# A nanobody against the helical face of VicR

The starting design was a nanobody lying against two helices and the adjoining loops of VicR, a bacterial two-component response regulator of the OmpR family. All structures and binding effects described here came from computation rather than experiment.

Target sequence: MRPLILIVDDEEDTRDVLMQIVEKEGYDSSCAHNGTAALKELEEARKHPDLILLDIMMPGVTAKEVVELISTTERYSKIKIIYVSAVNVPEAEEKELLKQKQVVGLIPKPFDLRELVKAIKKAIG

Starting nanobody: QVQLQESGGGLVQAGGSLRLSCAASGSIFSWLTMTWYRQAPGKQREWVATMFRSGSTVYASSVEGRFTLSRDNAKNTVYLQMNSLKPEDTAVYYCNLGGKRREYWGQGTQVTVSS

The predicted pose of the binder on its target:
């Protein structure tokens, strides 16, 4: 059974590139174009993702809100989260984001392919 | 200790409306995420809708456009307005409060939609 990665990003090109990368590395993928779509995918899908690649900067339902719901919902307790950010995150804010137990990394955009793949494999194998 | 009390359920004909309430006790509840789920006999619990502290809302595809969340922070109460009800909406509706340490569940309120 291949691990499932949910890719949440409002940029279509970014979603397409990330889908290609994770599928080439042996993972299944699904996509959501914003936080609202991500929550619908989580709540309505038959299979939960093993990992979420989550864009920090989303209008509407925020990345923080997505993580809050995941971290407080028992059936999602095994899901890992890696933030993806186009914005330089100050060290203090990075530490705060990583305090959530299920958040296992933060990857800047534009992302280094090797660092992204390394982070994914460290999170879910 | 957190307690959740649902109310507003009942019997209604298809096409009708009901408003469910979920009242939370405790000083911190106006700042927590609230979610409605429903469960029909013999089926798995199904997500219905979520309201975040910010006021952002997300709805299940099966209810979007028919159900609306609102809240009264002074009363620590979230409302689920259910319009254009269908027999497949028949279920026990539960509210859930997601806190940083644990989930809290209400006892449920029965909604029955007859055709």
């Amino acid at each position: 059974m291949r691990p499932l990665i949910l890719i949440v990003d409002d940029e279509e090109d970014t979603r397409d590139v990330l889908m290609q990368i994770v599928e080439k590395e042996g993972y299944d993928s699904s996509c959501a174009h914003n936080g609202t779509a991500a929550l619908k995918e989580l709540e309505e899908a038959r299979k939960h993702p093993d990992l979420i690649l989550l864009d920090i900067m989303m209008p509407g339902v925020t990345a923080k809100e997505v993580v809050e719901l995941i971290s407080t919902t028992e059936r999602y307790s095994k899901i890992k989260i890696i933030y993806v950010s186009a914005v330089n995150v100050p060290e203090a804010e990075e530490k705060e984001l990583l305090k959530q137990k299920q958040v296992v990394g933060l990857i800047p955009k534009p992302f280094d392919l090797r660092e992204l793949v390394k982070a994914i494999k460290k999170a879910i194998g | 200790q957190v307690q959740l009390q649902e109310s507003g359920g009942g019997l209604v004909q298809a096409g009708g409306s009901l408003r469910l309430s979920c009242a939370a006790s405790g000083s911190i509840f106006s700042w927590l995420t609230m979610t409605w789920y429903r469960q029909a006999p013999g089926k798995q619990r199904e997500w219905v809708a979520t309201m975040f502290r910010s006021g952002s809302t997300v709805y299940a595809s099966s209810v979007e456009g028919r159900f609306t969340l609102s809240r009264d922070n002074a009363k620590n109460t979230v409302y689920l307005q259910m319009n254009s009800l269908k027999p497949e909406d028949t279920a026990v509706y539960y509210c859930n409060l997601g806190g940083k340490r644990r989930e809290y569940w209400g006892q449920g309120t029965q909604v029955t939609v007859s055709s």

Residues are numbered sequentially along each chain, not by an antibody scheme.

The nanobody used its framework as well as its CDR loops. Framework W47 lay against target K40, E43 and E44, while binder S61 hydrogen-bonded to E44 and binder E64 formed a salt bridge with K40. In CDR2, V58 rested on target T36 and L39, F52 spanned target L39, V61 and E65, and S54 hydrogen-bonded to E65. At the other end, binder Y37 held target R75, and E103 of CDR3 met target T73 and the backbone of E74.

## CDR1, CDR2 and the two helices

The first variant combined V58→F with K100→R and scored far below the starting design. Valine had fitted against target T36 and L39, whereas the lysine had only grazed target T72. The variant could not be placed reliably, so there were no new contacts to read. A phenyl ring may have been too bulky for the valine's place, though the two swaps were not separated.

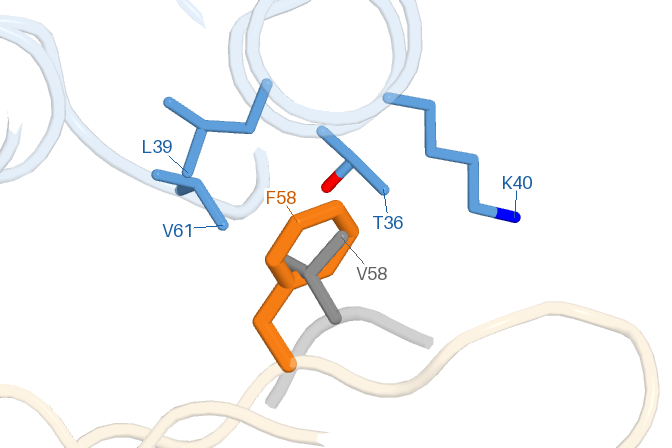
V58→F beside target T36, L39, K40 and V61, with the old side chain gray, the new one orange and target residues blue. The close-ups each come from a single predicted structure, whose polar contacts are dashed; a bond that most other predictions lack is treated as absent in the text.

With T33→A and Y59→K, predicted affinity was lower than at the start. Binder position 33 lost a faint contact with target E68 and kept one with L69, and position 59 still only brushed target K40. Several contacts formed elsewhere, while binder E103 came off target T73. Putting a lysine near K40 may have been unfavorable, but the contacts gave no clear explanation.

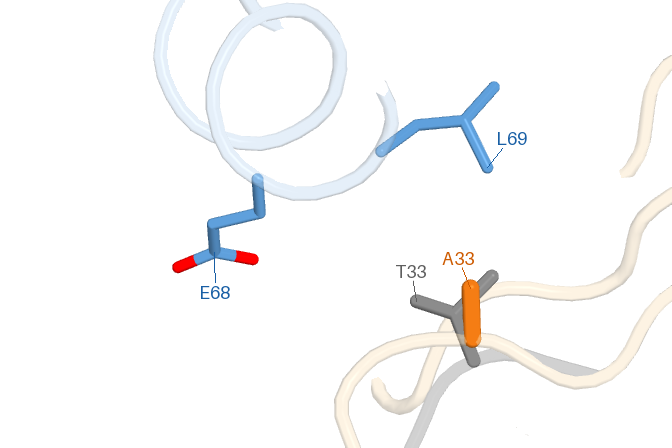
T33→A with target E68 and L69.

A variant carrying W31→I, L32→V and R53→N was expected to be a stronger binder than the start, and it became the current lead. V32 settled against target E68, where leucine had made no lasting contact. N53 gave up arginine's slight touch on E68, and position 31 stayed out of the interface. Binder T33 and F52 now both pressed on target L69, and V58 reached target K40. The smaller side chains perhaps let the loops sit closer, but no single swap could be credited.

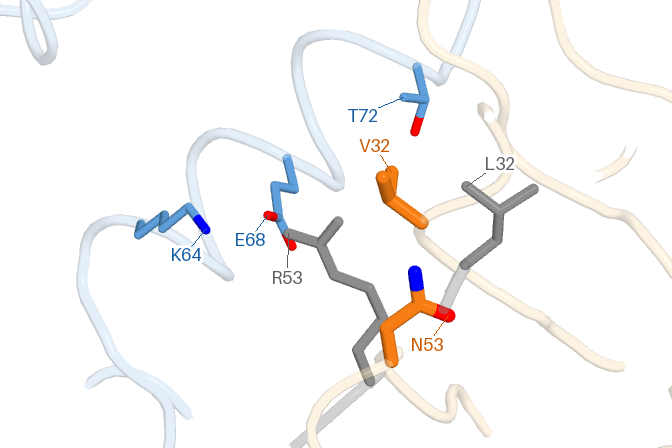
R53→N and L32→V with target K64, E68 and T72.

## CDR3 and the end of the helix at target T72

Reversing two CDR3 charges, with R102→D and E103→R, made the nanobody far less likely to bind than the current lead, by the model. R102 had been peripheral, but E103 had lain against target T73 and E74 and hydrogen-bonded to the E74 backbone. No dependable complex emerged. An arginine side chain cannot accept a hydrogen bond as a carboxylate does, so loss of that anchor was a plausible cause.

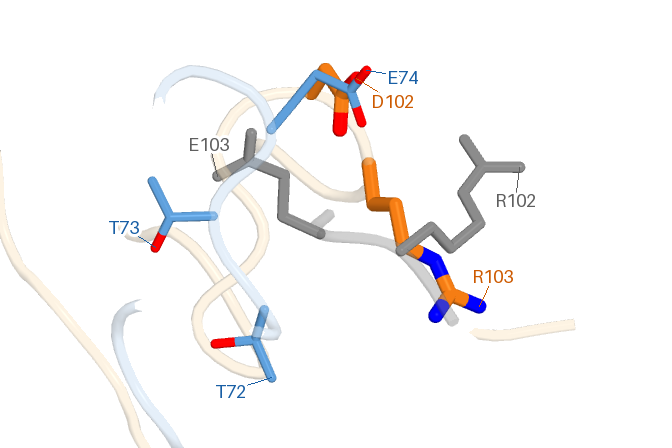
E103→R and R102→D near target T72, T73 and E74, with the variant laid onto the earlier design's pose.

The swaps T33→G, G99→R and K100→G together scored below the current lead. Glycine at 33 lost threonine's contact with target L69. R99 only skimmed target T72, as glycine had, and position 100 stayed at the edge of target S71 and T72. Leaving a hydrophobic residue less covered, with nothing gained in return, probably contributed.

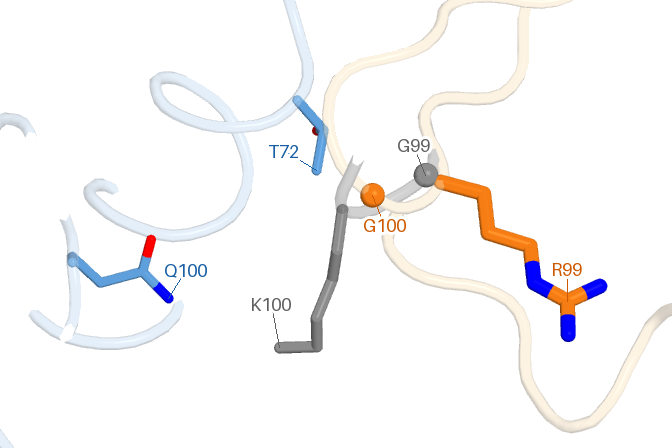
Binder swaps K100→G and G99→R with target T72 and Q100.

## The patch around target L39 and L69

Predicted affinity was far lower than the current lead's with V58→M, K100→R and R102→Q. Of the old residues, only V58 had been firmly engaged, on target L39 and K40; the other two had hovered near target T72. The variant had no trustworthy placement. As in the first variant, I suspected the loss of the compact valine, but both also carried K100→R, which could not be ruled out.

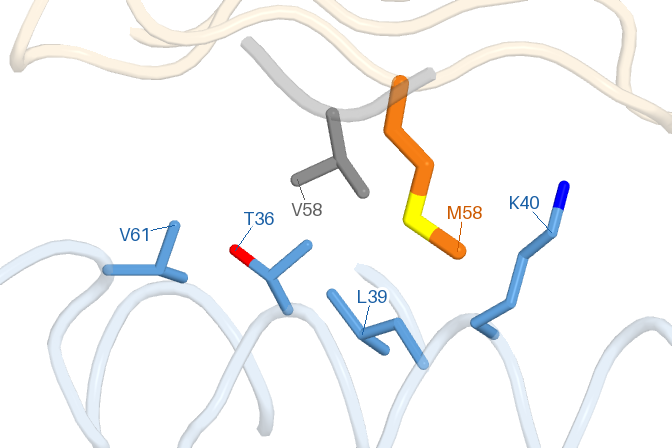
V58→M with target T36, L39, K40 and V61.

Next came T33→R, F52→V and G98→D, expected to give a much weaker binder. F52 had bridged target L39, E65 and L69, with T33 also on L69 and G98 just touching target T72. The model found no convincing arrangement for the variant. Valine probably could not span the two helices as the ring had, and two new charges beside a hydrophobic patch may have added to the cost.

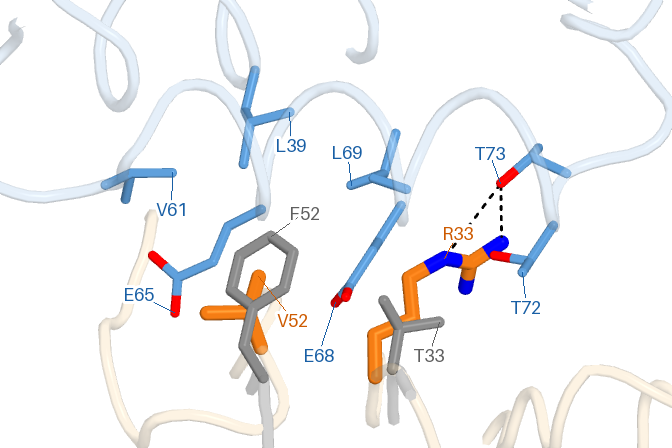
F52→V and T33→R with target residues including L39, E65, E68 and L69.

The variant with T35→Q, F52→W and S56→G was less likely to bind than the current lead, by the model. Tryptophan kept target L39 and E65 and reached T36 and V61, but let go of L69. Q35 made only glancing contacts, and G56 lost serine's hydrogen bond to target E65. Binder T50 gained target L39, and S61 a hydrogen bond to target E44. The added contacts apparently did not make up for those lost on the helix bearing E65 and L69.

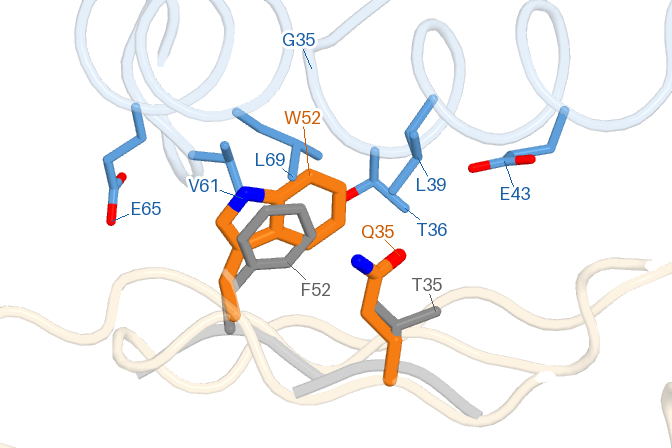
F52→W and T35→Q near target T36, L39, E43, V61, E65 and L69, with the old binder laid onto the new pose.

Four swaps together, V32→H, S54→T, V58→T and E103→S, scored far below the current lead. Each replaced a working residue: V32 on target E68, S54 bonded to E65, V58 on L39 and K40, and E103 on T73 and E74. Threonine at 58 would put a hydroxyl against a leucine, and serine at 103 might fall short of the E74 backbone. Without a reliable structure, these remained guesses.

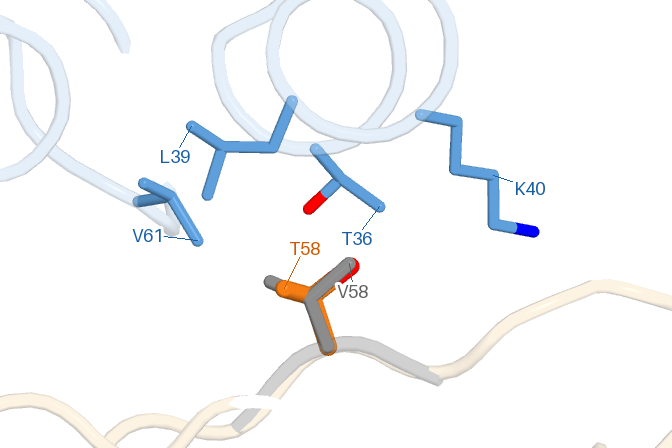
V58→T near target T36, L39, K40 and V61, with the variant laid onto the earlier design's pose.

Pairing V32→N with F52→Y gave a much lower predicted affinity. The old residues had offered nonpolar surfaces, V32 to target E68 and F52 to target L39, E65 and L69. Both replacements were more polar, and the variant's position was uncertain. Burying a tyrosine hydroxyl without a partner could have been costly, though the asparagine may have mattered too.

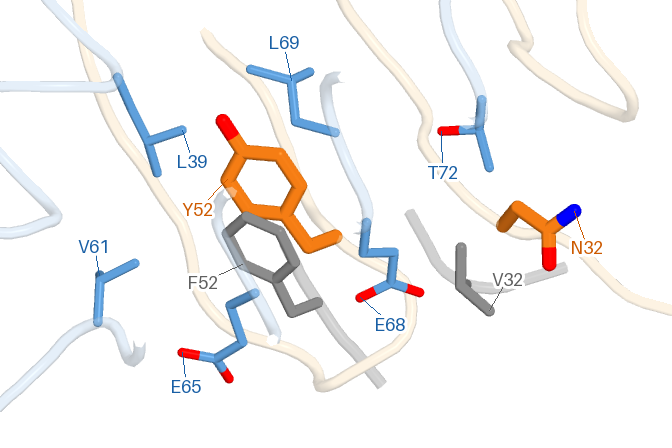
F52→Y and V32→N with target residues including L39, E65, E68 and L69.

## Where CDR1 and CDR3 meet the target

With T33→V and G98→T, the nanobody was expected to be a far weaker binder than the current lead. Locally things looked sound: V33 stayed on target L69, and T98 hydrogen-bonded to target T72 and leaned on T72 and T73. Elsewhere, however, binder F52 lost L69, V58 lost target K40, and E103 lost its bond to the target E74 backbone. The new contacts may have come at the price of a poorer overall seat.

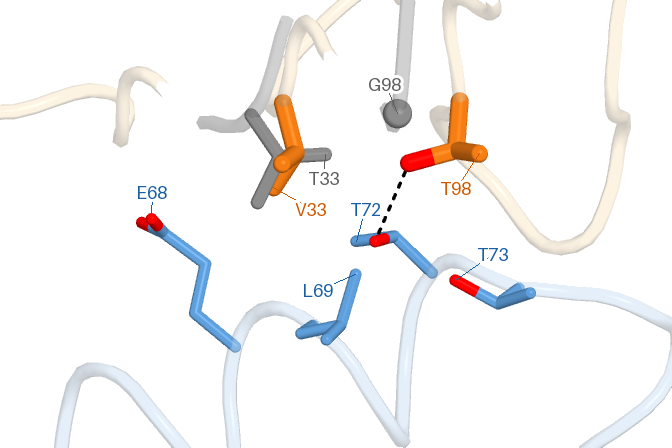
T33→V and G98→T with target E68, L69, T72 and T73.

The pair F29→S and R101→G scored above the current lead, and both swaps were carried forward. Position 29 made no lasting contact either way, and G101 just brushed target S71 and T72, which arginine had not. So small a change in contacts did not explain the gain; an effect on loop shape or flexibility was possible.

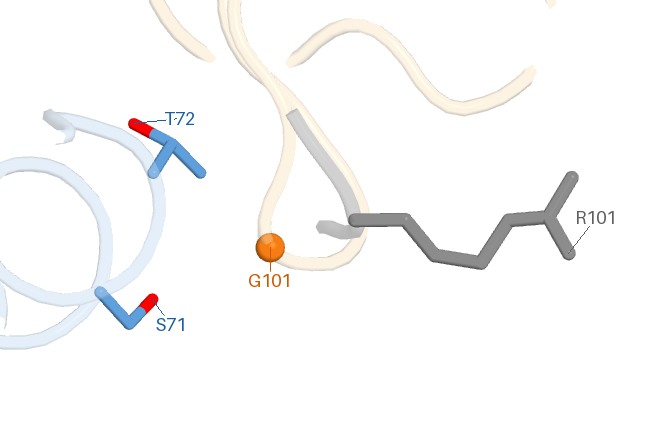
R101→G with target S71 and T72.

Adding T33→A, G98→K, G99→A and K100→G gave a higher predicted affinity, and this variant became the current lead. Where G98 had only grazed target T72, lysine lay across L69, T72 and T73. A33 eased off L69, positions 99 and 100 left the surface, and binder T50 gained target L39. T33→A and K100→G had each appeared in a losing variant, so context seemed to matter. Lysine's long aliphatic stem may have taken over the covering of L69, although that swap was not tested alone.

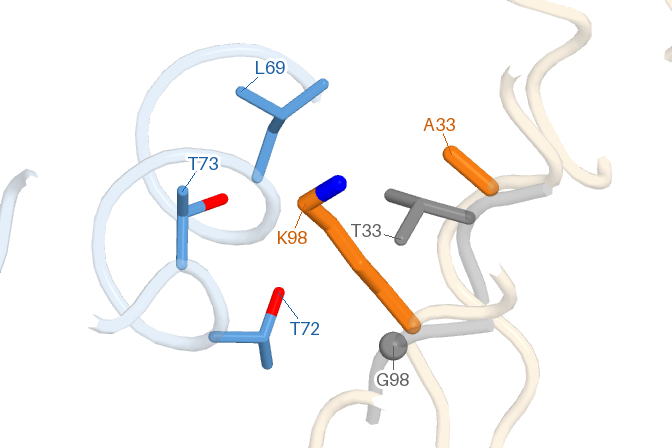
G98→K and T33→A with target L69, T72 and T73.

## The CDR2 strand and the outer part of CDR1

A variant with S56→N, V58→I, Y59→R and K98→L was less likely to bind than the current lead, by the model. N56 hydrogen-bonded to target E65 and the G60 backbone, binder Y37 gained target E43, and position 59 remained marginal. But I58 lost target K40, L98 lost target T73, binder W47 and T50 both came off target L39, and W47 also left target E44. Binder R45 moved near target R75, a like charge. Looser packing and that repulsion may have outweighed the new hydrogen bonds.

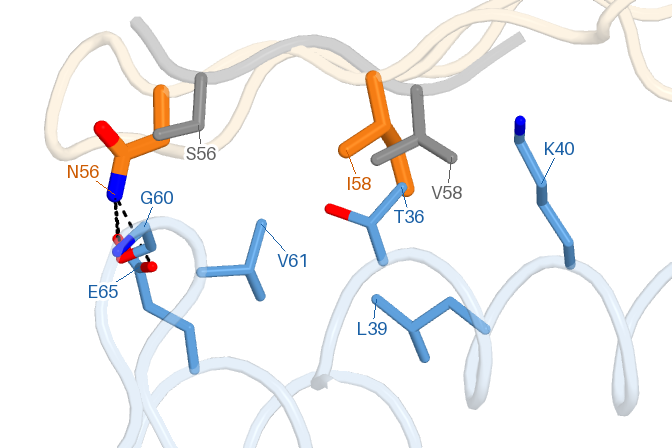
V58→I and S56→N with target T36, L39, K40, G60, V61 and E65.

The CDR1 swaps S30→N, I31→T and M34→V left predicted affinity about the same, and they were not kept. None of these positions held a steady contact with the target before or after, which fitted the neutral result.

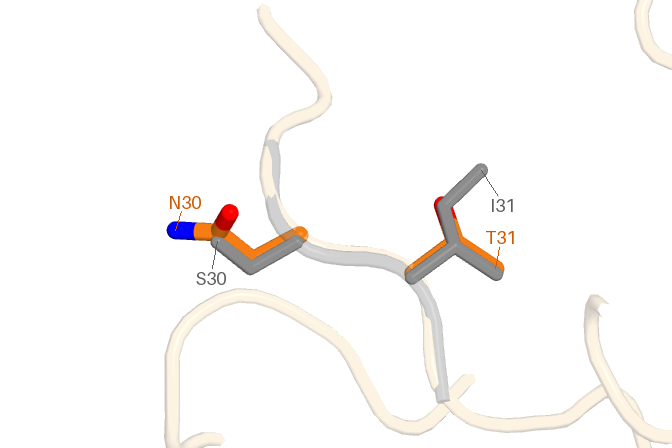
S30→N and I31→T, with no target residue close enough to be drawn.

The combination F52→Y, S56→M, V58→K and Y59→F scored far below the current lead. The nanobody shifted on the target: Y52 now met target E23 and bonded to its backbone, K58 grazed target G26, and M56 and F59 held nothing steadily. Binder W47 and T50 lost target L39, and S54 lost its bond to target E65. A hydroxyl and a charge on the two residues covering L39 probably made the original site unfavorable.

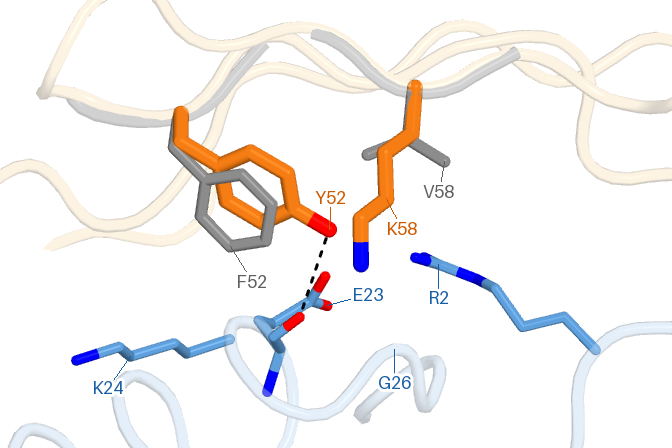
F52→Y and V58→K near target R2, E23, K24 and G26, with the old binder laid onto the new pose.

## The whole interface

The best design was the lead that introduced K98. It carried F29→S, W31→I, L32→V, T33→A, R53→N, G98→K, G99→A, K100→G and R101→G. It was expected to be a far stronger binder than the start, and its interface was modelled with confidence.

Final nanobody: QVQLQESGGGLVQAGGSLRLSCAASGSISSIVAMTWYRQAPGKQREWVATMFNSGSTVYASSVEGRFTLSRDNAKNTVYLQMNSLKPEDTAVYYCNLKAGGREYWGQGTQVTVSS

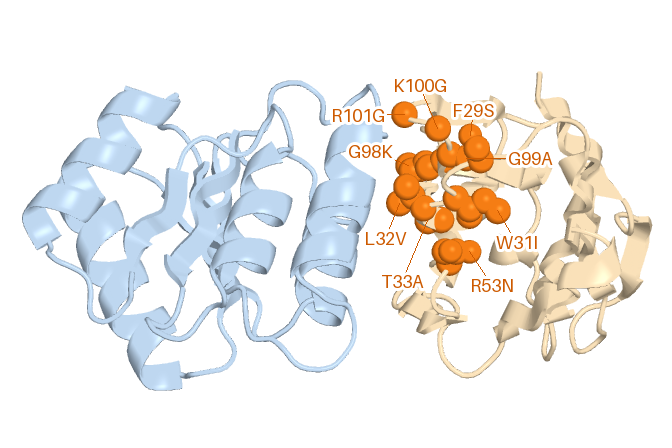
The final complex, with the target pale blue, the binder pale orange and side chains that differ from the start as orange spheres.

The predictions favored close, nonpolar cover of target L39 and L69. On the binder, that meant phenylalanine at 52 to bridge the two leucines, a compact valine at 58, and W47 and T50 alongside on L39. Valine at 32 suited target E68, and a long lysine at 98, paired with a small alanine at 33, reached across target L69, T72 and T73. Around this center they favored keeping the polar anchors, with binder S54, S61, E64, Y37 and E103 meeting target E65, E44, K40, R75 and the E74 backbone, respectively. E103 held that bond despite the nearby like charge of E74.

Every variant that altered binder F52, V58 or E103 fared worse, although always with other swaps present. The predictions thus argued against extra bulk or polarity at 52 and 58, against shrinking 52, and against replacing the carboxylate at 103. New hydrogen bonds did not rescue variants that lost packing on L39 or L69. The predicted gains came from adjusting the surrounding loops while leaving that core in place.